# Editing an antibody against a Burkholderia killing trait domain-containing protein

Target sequence: MSITNAQIQGIAAPRPLVEALEALNSSTLTADAIAQLQVSTEEKNAMLAVLNSTATRVGINSMSISLPVKSVLLAIAGV

Starting antibody Fv: VH: QVQLVQSGAEVKKPGASVKVSCKASGYTLTDHFMHWVRQAPGQGLEWIGEFHPQYNDTNYNEKFKSKATMTVDTSTNTAYMELSSLRSEDTAVYYCASEQLLRGGELEYYWGQGTLVTVSS VL: DIQMTQSPSSLSASVGDRVTITCSASSSVSLLYWYQQKPGKAPKLLIYDTSNLQSGVPSRFSGSGSGTDYTFTISSLQPEDIATYYCQQAFYSPGTFGQGTKVEIK

The two are predicted to dock like this:
Amino acid sequence: MSITNAQIQGIAAPRPLVEALEALNSSTLTADAIAQLQVSTEEKNAMLAVLNSTATRVGINSMSISLPVKSVLLAIAGV
Amino acid sequence: QVQLVQSGAEVKKPGASVKVSCKASGYTLTDHFMHWVRQAPGQGLEWIGEFHPQYNDTNYNEKFKSKATMTVDTSTNTAYMELSSLRSEDTAVYYCASEQLLRGGELEYYWGQGTLVTVSS
Amino acid sequence: DIQMTQSPSSLSASVGDRVTITCSASSSVSLLYWYQQKPGKAPKLLIYDTSNLQSGVPSRFSGSGSGTDYTFTISSLQPEDIATYYCQQAFYSPGTFGQGTKVEIK
Repeated sequence: MSITNAQIQGIAAPRPLVEALEALNSSTLTADAIAQLQVSTEEKNAMLAVLNSTATRVGINSMSISLPVKSVLLAIAGV
Repeated sequence: QVQLVQSGAEVKKPGASVKVSCKASGYTLTDHFMHWVRQAPGQGLEWIGEFHPQYNDTNYNEKFKSKATMTVDTSTNTAYMELSSLRSEDTAVYYCASEQLLRGGELEYYWGQGTLVTVSS
Repeated sequence: DIQMTQSPSSLSASVGDRVTITCSASSSVSLLYWYQQKPGKAPKLLIYDTSNLQSGVPSRFSGSGSGTDYTFTISSLQPEDIATYYCQQAFYSPGTFGQGTKVEIK
């Protein structure tokens, strides 16, 4: 189901990651921008999976990513 | 085995500062979220903030934004929280806690033993 | 900030009883955690993300709920379950706790 950028803005996560998630939700985040982020490899891979429409619930849930960020990624991806 | 060992109890006068340490062993501190929580005597739990050392970013409860400063020393694998301008209502046990997300989505949550900070004139 | 209100504030029950604690959020949340705290000890996480048991937690503990209304249950109260129990929403910053529920044995 959908999530709003106002909801994303309030989550318990570092600001660079929150801003990237807002951009992903607004379809303005690029693969090049993800590569430049100072976030974990797992977080980059998860955002790329969402960006490329290859994310699955099982795949995201198995990653070493904080629970607020997983919840947002799953909501954006609609899985 | 994961352990969080906090510094000993402190007694301070109003207006002073205190720095509580939280030394991690059995894992690398910088890879995981660190949370700070306090509990005044006979009272409930209160979230102070979280810190992810990799991003050098913090999320503070607004109530504590001007009171608490969270830092980490990666060379000693130790987290710190400094409390400034202490008042009697800051008397509490202060806990550090490490949130560890395992492969497969499981969560492990480890707590320090707590540090009593007493503020009295 | 999201307010988390637990009910009841305290309860007294017999060994073997079913114990239910509720937690209401001031607006819709997720990532509900439940903690057990014994006197003089640090809290211990029992349940994360509403219904997932932490490793090593007995199966008599369970959680459920969504949105604003969450429930924690001990299916058969044991003497070692005397403690104060806290809920926490961990989705929004700040991660706010309920005020706690003290559980005693009659």

The site on this Burkholderia protein combines helices and loops from three stretches: Ile3 to Leu17, Gln38 to Glu43, and Asn61 to Val72. Antibody residues are marked HC (heavy chain) or LC (light chain), unmarked residues belong to the target, and numbering is sequential along each chain. Every structure and outcome here is a computed prediction, not a laboratory measurement.

## LC Phe91 to Ile

LC Phe91 in CDR-L3 nestles among Ile11, Pro68, Ser71 and Val72, and shares a backbone hydrogen bond with Ala12. Can isoleucine take its place?

The edit is predicted to diminish binding sharply, and no reliable bound arrangement emerges. Although hydrophobic, isoleucine probably cannot fill the space as a broad ring does.

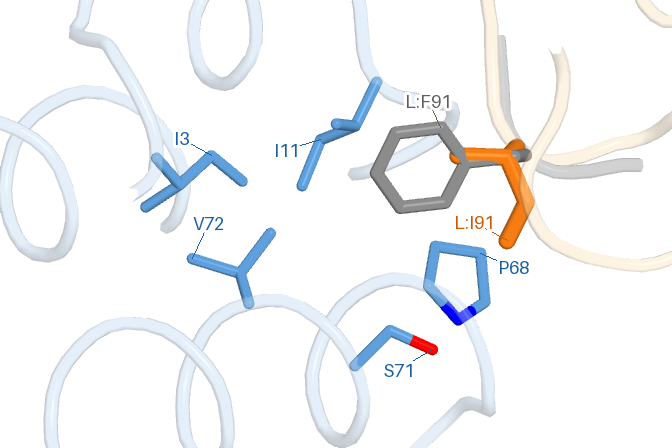
LC Phe91 (gray) to Ile (orange), overlaid on the earlier pose, with target Ile3, Ile11, Pro68, Ser71 and Val72 in blue. The close-ups each come from a single predicted structure, whose polar contacts are dashed; the discussion ignores those that don't recur across predictions.

## HC Tyr55 to Ala and HC Leu101 to Ser

HC Tyr55 in CDR-H2 touches Pro14, Gln38 and Val39 and hydrogen-bonds to Glu43, while HC Leu101 in CDR-H3 lies along Ile65, Ser66 and Leu67. What if they shrink to alanine and serine?

Predicted binding holds level, and neither edit is kept. The alanine loses contact, but the antibody shifts and HC Ser101 hydrogen-bonds to Lys70 and the Met63 backbone, which may offset the loss.

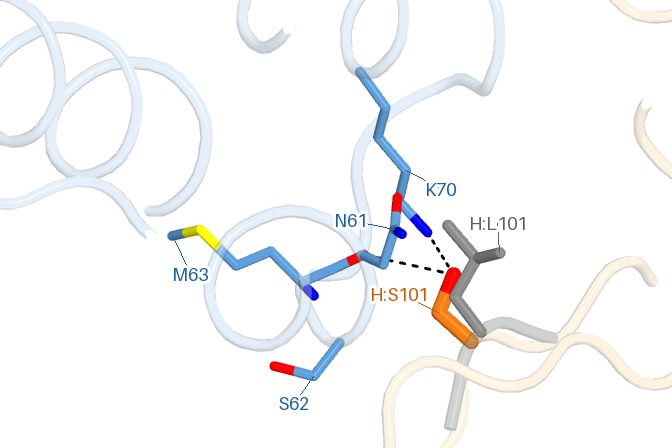
HC Leu101 to Ser near Asn61, Ser62, Met63 and Lys70, with the old binder overlaid on the new pose.

## HC Tyr55 to Lys and LC Tyr33 to Pro

HC Tyr55 bonds to Glu43, and LC Tyr33 in CDR-L1 leans against Leu67. How do lysine and proline fare in their places?

This candidate is predicted to diminish binding greatly and has no dependable pose. Losing both rings or straining the backbone with proline could be responsible, but the effects cannot be separated.

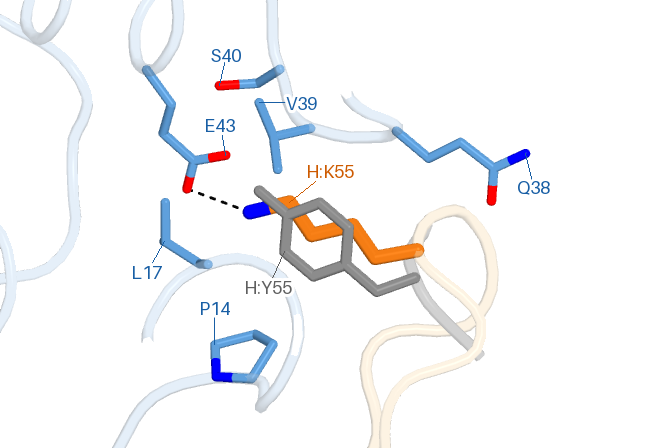
HC Tyr55 to Lys, with Pro14, Val39 and Glu43.

## HC Leu101 to Gly

What happens if glycine removes the HC Leu101 side chain that covers Ile65, Ser66 and Leu67?

Little changes in predicted binding, so the leucine stays. Glycine only grazes Ile65 and HC Gly104 loses its bond to Ser62, while HC Tyr55 reaches Pro16 and bonds to the Gln38 backbone. Again, other contacts seem to compensate.

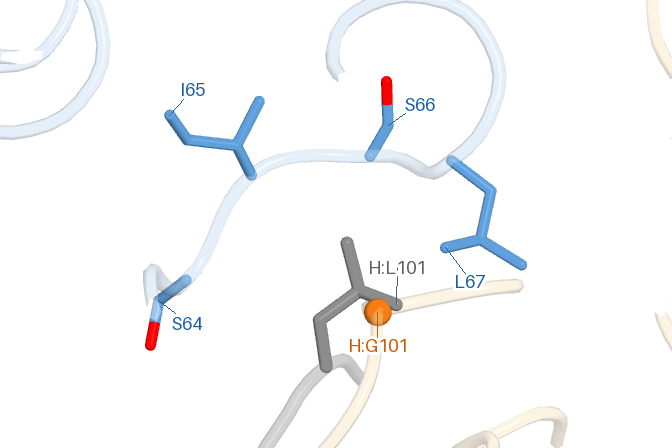
HC Leu101 to Gly beside Ser64, Ile65, Ser66 and Leu67.

## HC Phe33 to Ile

HC Phe33 in CDR-H1 rests against Pro14. What does the smaller, branched isoleucine do here?

It is predicted to boost binding, making this the best design so far. HC Ile33 merely brushes Ser66, so the contacts do not explain the gain.

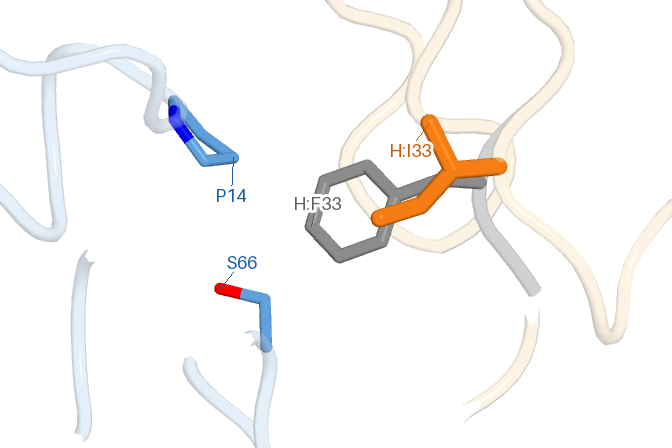
HC Phe33 to Ile, with Pro14 and Ser66.

## LC Ser30 to Asn and LC Ala90 to Thr

LC Ser30 in CDR-L1 just reaches Ser71, and LC Ala90 in CDR-L3 skims Ala12 and Pro68. Do the larger asparagine and threonine make a difference?

Together they are predicted to boost binding, and both are kept. LC Asn30 hydrogen-bonds to Ser71, while LC Thr90 stays in marginal contact. Nearby, LC Asp49 meets Leu67 and LC Tyr92 meets Ile11. The light chain may sit more snugly, though neither edit can be credited alone.

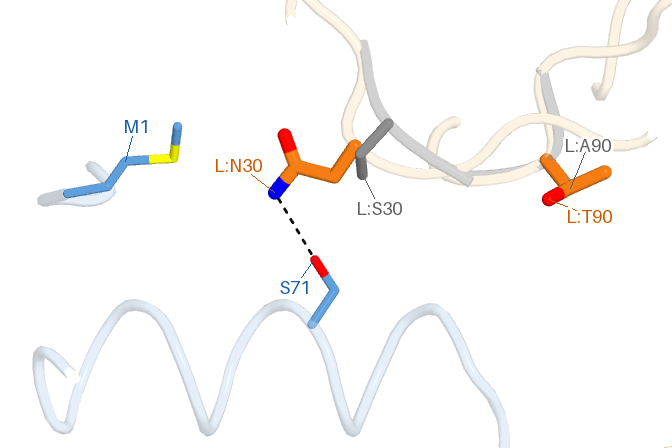
LC Ser30 to Asn and LC Ala90 to Thr, with Met1 and Ser71.

## HC Tyr55 to Ile

HC Tyr55 now touches Pro14, Leu17 and Val39 and still bonds to Glu43. Would isoleucine serve?

The swap is predicted to diminish binding severely. Isoleucine contacts Pro14, Gln38 and Val39 but has no hydroxyl for Glu43, and the salt bridge from HC Arg103 to Glu42 also disappears. These polar links probably matter unless replaced, as they may have been when alanine here accompanied HC Ser101.

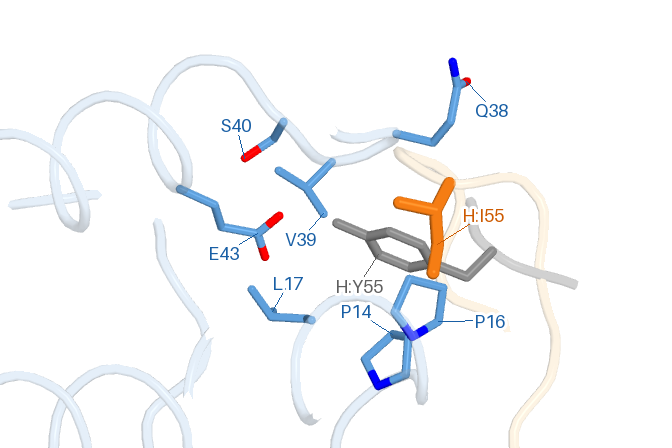
HC Tyr55 to Ile among Pro14, Leu17, Gln38, Val39 and Glu43.

## LC Asn30 to Trp

LC Asn30 hydrogen-bonds to Ser71. How does a bulky tryptophan compare?

The two come out about even in predicted binding, and asparagine remains. Tryptophan spreads across Met1, Ile3, Ser71 and Ala75, but losing the hydrogen bond and contacts elsewhere with Ile11, Leu17 and Leu67 may cancel that gain.

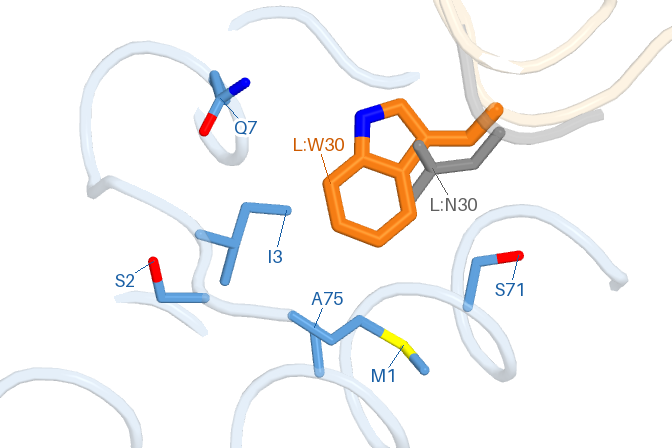
LC Asn30 to Trp near Met1, Ile3, Ser71 and Ala75.

## HC His52 to Ile and LC Tyr92 to Lys

HC His52 in CDR-H2 sits against Pro14, and LC Tyr92 in CDR-L3 covers Gln7, Gly10 and Ile11. What follows when they become isoleucine and lysine?

The pair is predicted to diminish binding steeply, and the antibody cannot be placed with confidence. Flat rings may suit these surfaces better, though either edit could be the cause.

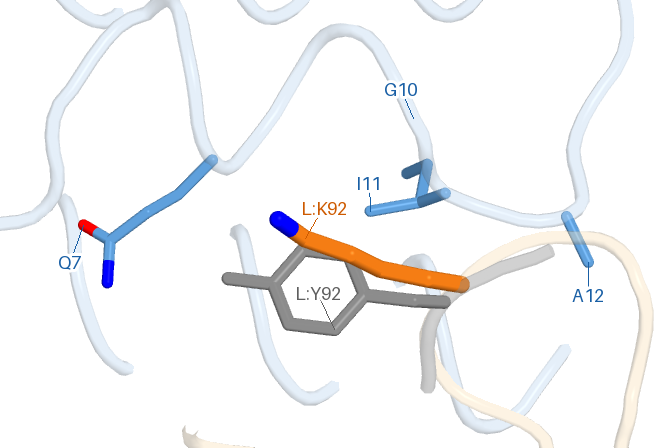
LC Tyr92 to Lys, with Gln7, Gly10, Ile11 and Ala12.

## LC Phe91 to Leu

Leucine branches at the same carbon as phenylalanine. Can it stand in for LC Phe91 against Ile11, Pro68, Ser71 and Val72?

It is predicted to diminish binding greatly. LC Leu91 retains Ile11, Pro68 and the backbone bond to Ala12 but misses Ser71 and Val72, suggesting that the ring's full reach matters.

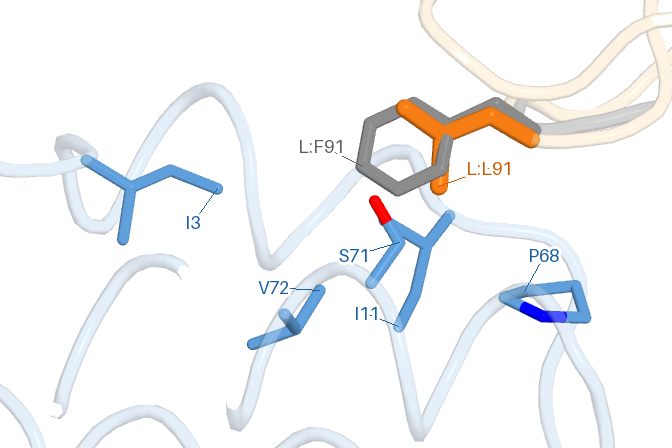
LC Phe91 to Leu among Ile11, Pro68, Ser71 and Val72.

## HC Pro53 to Leu

HC Pro53 in CDR-H2 makes no lasting contact with the target. Does changing it to leucine matter?

The edit is predicted to boost binding and joins the best design so far. Leucine also stays clear of the target, but HC Tyr55 gains a hydrogen bond to the Ser40 backbone, while HC Leu101 loses its backbone bond to Ser64. Removing proline's constraint may let the loop settle better.

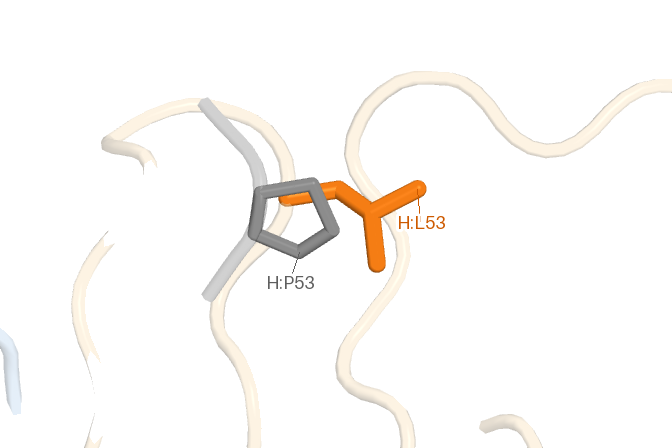
HC Pro53 to Leu, with no target residue near enough to show.

## HC Gly104 to Ser

HC Gly104 in CDR-H3 hydrogen-bonds to Ser62, backbone to backbone. What does adding serine's side chain do?

It is predicted to diminish binding. The Ser62 bond goes, and HC Leu101 leaves Ile65 while regaining Ser64. Glycine probably permits a loop shape that serine adopts less easily.

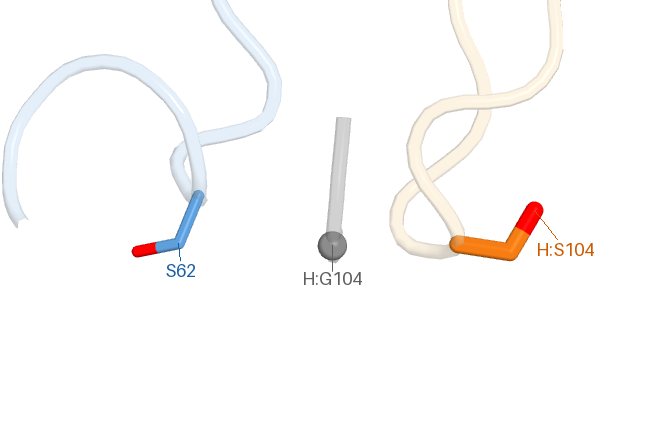
HC Gly104 to Ser beside Ser62.

## HC Asp57 to Gln and LC Ser93 to Ile

HC Asp57 in CDR-H2 touches Pro14, while LC Ser93 in CDR-L3 touches Ala12 and shares a backbone bond with Gly10. How do glutamine and isoleucine perform?

This candidate is predicted to boost binding, and both edits carry forward. Those contacts persist, HC Gln57 adds a hydrogen bond to the Arg15 backbone, and LC Ile93 reaches Ile11. HC His52 and HC Asn59 also engage Ala13. Longer polar reach and extra hydrophobic surface may each contribute.

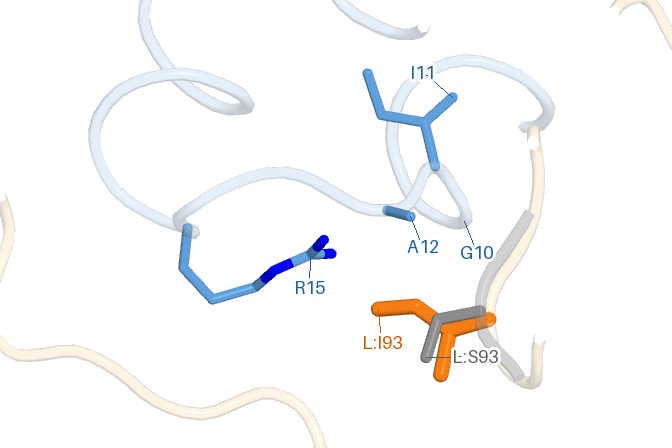
LC Ser93 to Ile near Gly10, Ile11, Ala12 and Arg15.

## LC Tyr92 to Ala

LC Tyr92 lies over Gln7, Gly10 and Ile11. What if it is trimmed to alanine?

Trimming is predicted to diminish binding. Alanine makes only glancing contacts, and LC Phe91 loses Pro68. The tyrosine may both cover the target and steady its neighbour.

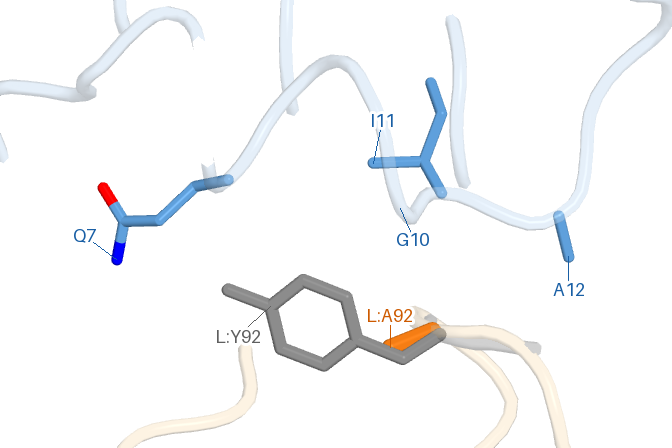
LC Tyr92 to Ala, with Gln7, Gly10, Ile11 and Ala12.

## HC Glu50 to Asp

HC Glu50 in CDR-H2 lightly contacts Ala12 and Ala13. What comes of aspartate, with the same charge on a shorter side chain?

The edit is predicted to diminish binding. Aspartate grazes only Ala12, HC His52 loses Ala13, and HC Gln57 trades Pro14 for Pro16. Glutamate's length perhaps helps position these neighbours.

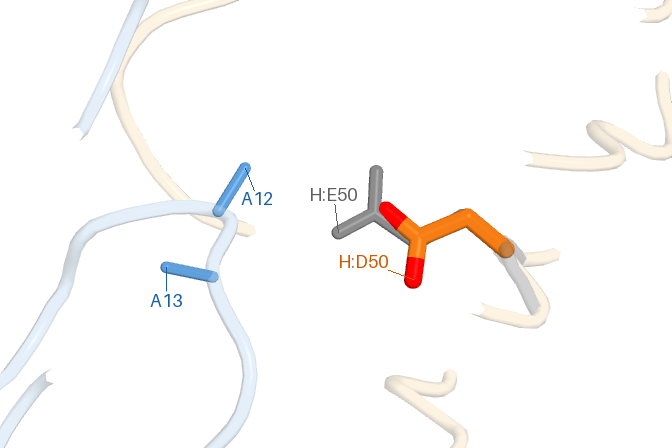
HC Glu50 to Asp beside Ala12 and Ala13.

## LC Phe91 to Arg

Arginine offers length, a flat tip and a positive charge. Can it replace LC Phe91 among Ile11, Pro68, Ser71 and Val72?

This change is predicted to diminish binding drastically. LC Arg91 instead meets Gln9 and forms salt bridges with Glu19 and Glu22, while LC Asn30 loses its Ser71 bond. The charge pairs apparently cannot repay leaving the largely nonpolar patch.

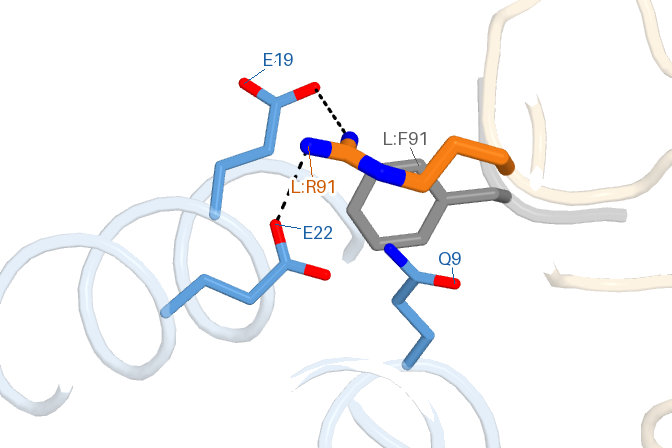
LC Phe91 to Arg near Gln9, Glu19 and Glu22, with the old binder overlaid on the new pose.

## HC Leu101 to Tyr

HC Leu101 runs along Ile65, Ser66 and Leu67. What does tyrosine's ring bring?

Predicted binding is essentially unchanged, and leucine is retained. Tyrosine touches the same residues, and LC Asp49 regains Leu67. This position seems tolerant of very different sizes.

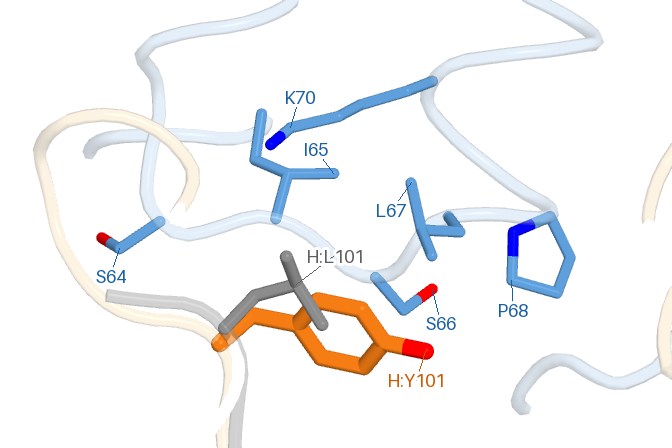
HC Leu101 to Tyr, with Ile65, Ser66, Leu67 and Lys70.

## What this target wants from a binder

The best design overall carries HC Ile33, HC Leu53, HC Gln57, LC Asn30, LC Thr90 and LC Ile93. Together these are predicted to boost binding greatly over the start, with a confidently modelled interface.

Final sequence: VH: QVQLVQSGAEVKKPGASVKVSCKASGYTLTDHIMHWVRQAPGQGLEWIGEFHLQYNQTNYNEKFKSKATMTVDTSTNTAYMELSSLRSEDTAVYYCASEQLLRGGELEYYWGQGTLVTVSS VL: DIQMTQSPSSLSASVGDRVTITCSASSSVNLLYWYQQKPGKAPKLLIYDTSNLQSGVPSRFSGSGSGTDYTFTISSLQPEDIATYYCQQTFYIPGTFGQGTKVEIK

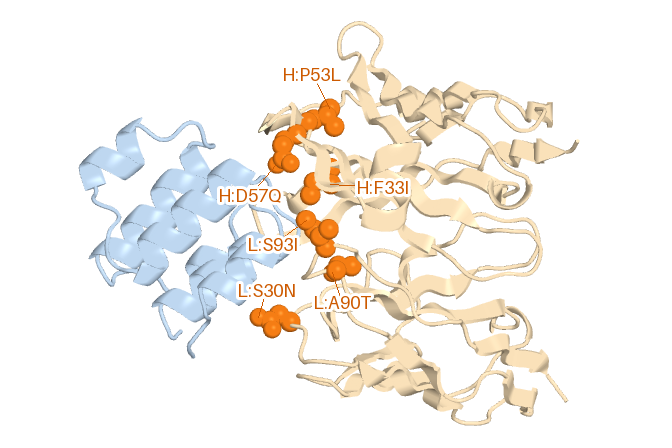
The final complex, with the target pale blue, the antibody pale orange and the changed side chains as orange spheres.

The predictions favor aromatic rings in CDR-L3: LC Phe91 spanning the patch formed by Ile11, Pro68, Ser71 and Val72, and LC Tyr92 covering Gln7 and Gly10. In CDR-H2 they favor HC Tyr55, which offers a ring to Pro14 and a hydroxyl to Glu43, supported by glutamate at HC position 50 and leucine rather than proline at HC position 53. Isoleucine is preferred to phenylalanine at HC position 33, and HC Gly104 suits the backbone contact with Ser62.

Hydrogen-bonding amides at LC position 30 and HC position 57, and a hydrophobic side chain at LC position 93, also look favorable, though each arrives in a paired edit. HC position 101 leaves room for variation. The predictions argue against aliphatic or charged replacements for LC Phe91, trimming LC Tyr92 or HC Glu50, adding a side chain to HC Gly104, and giving up the polar contacts around HC Tyr55 without compensation.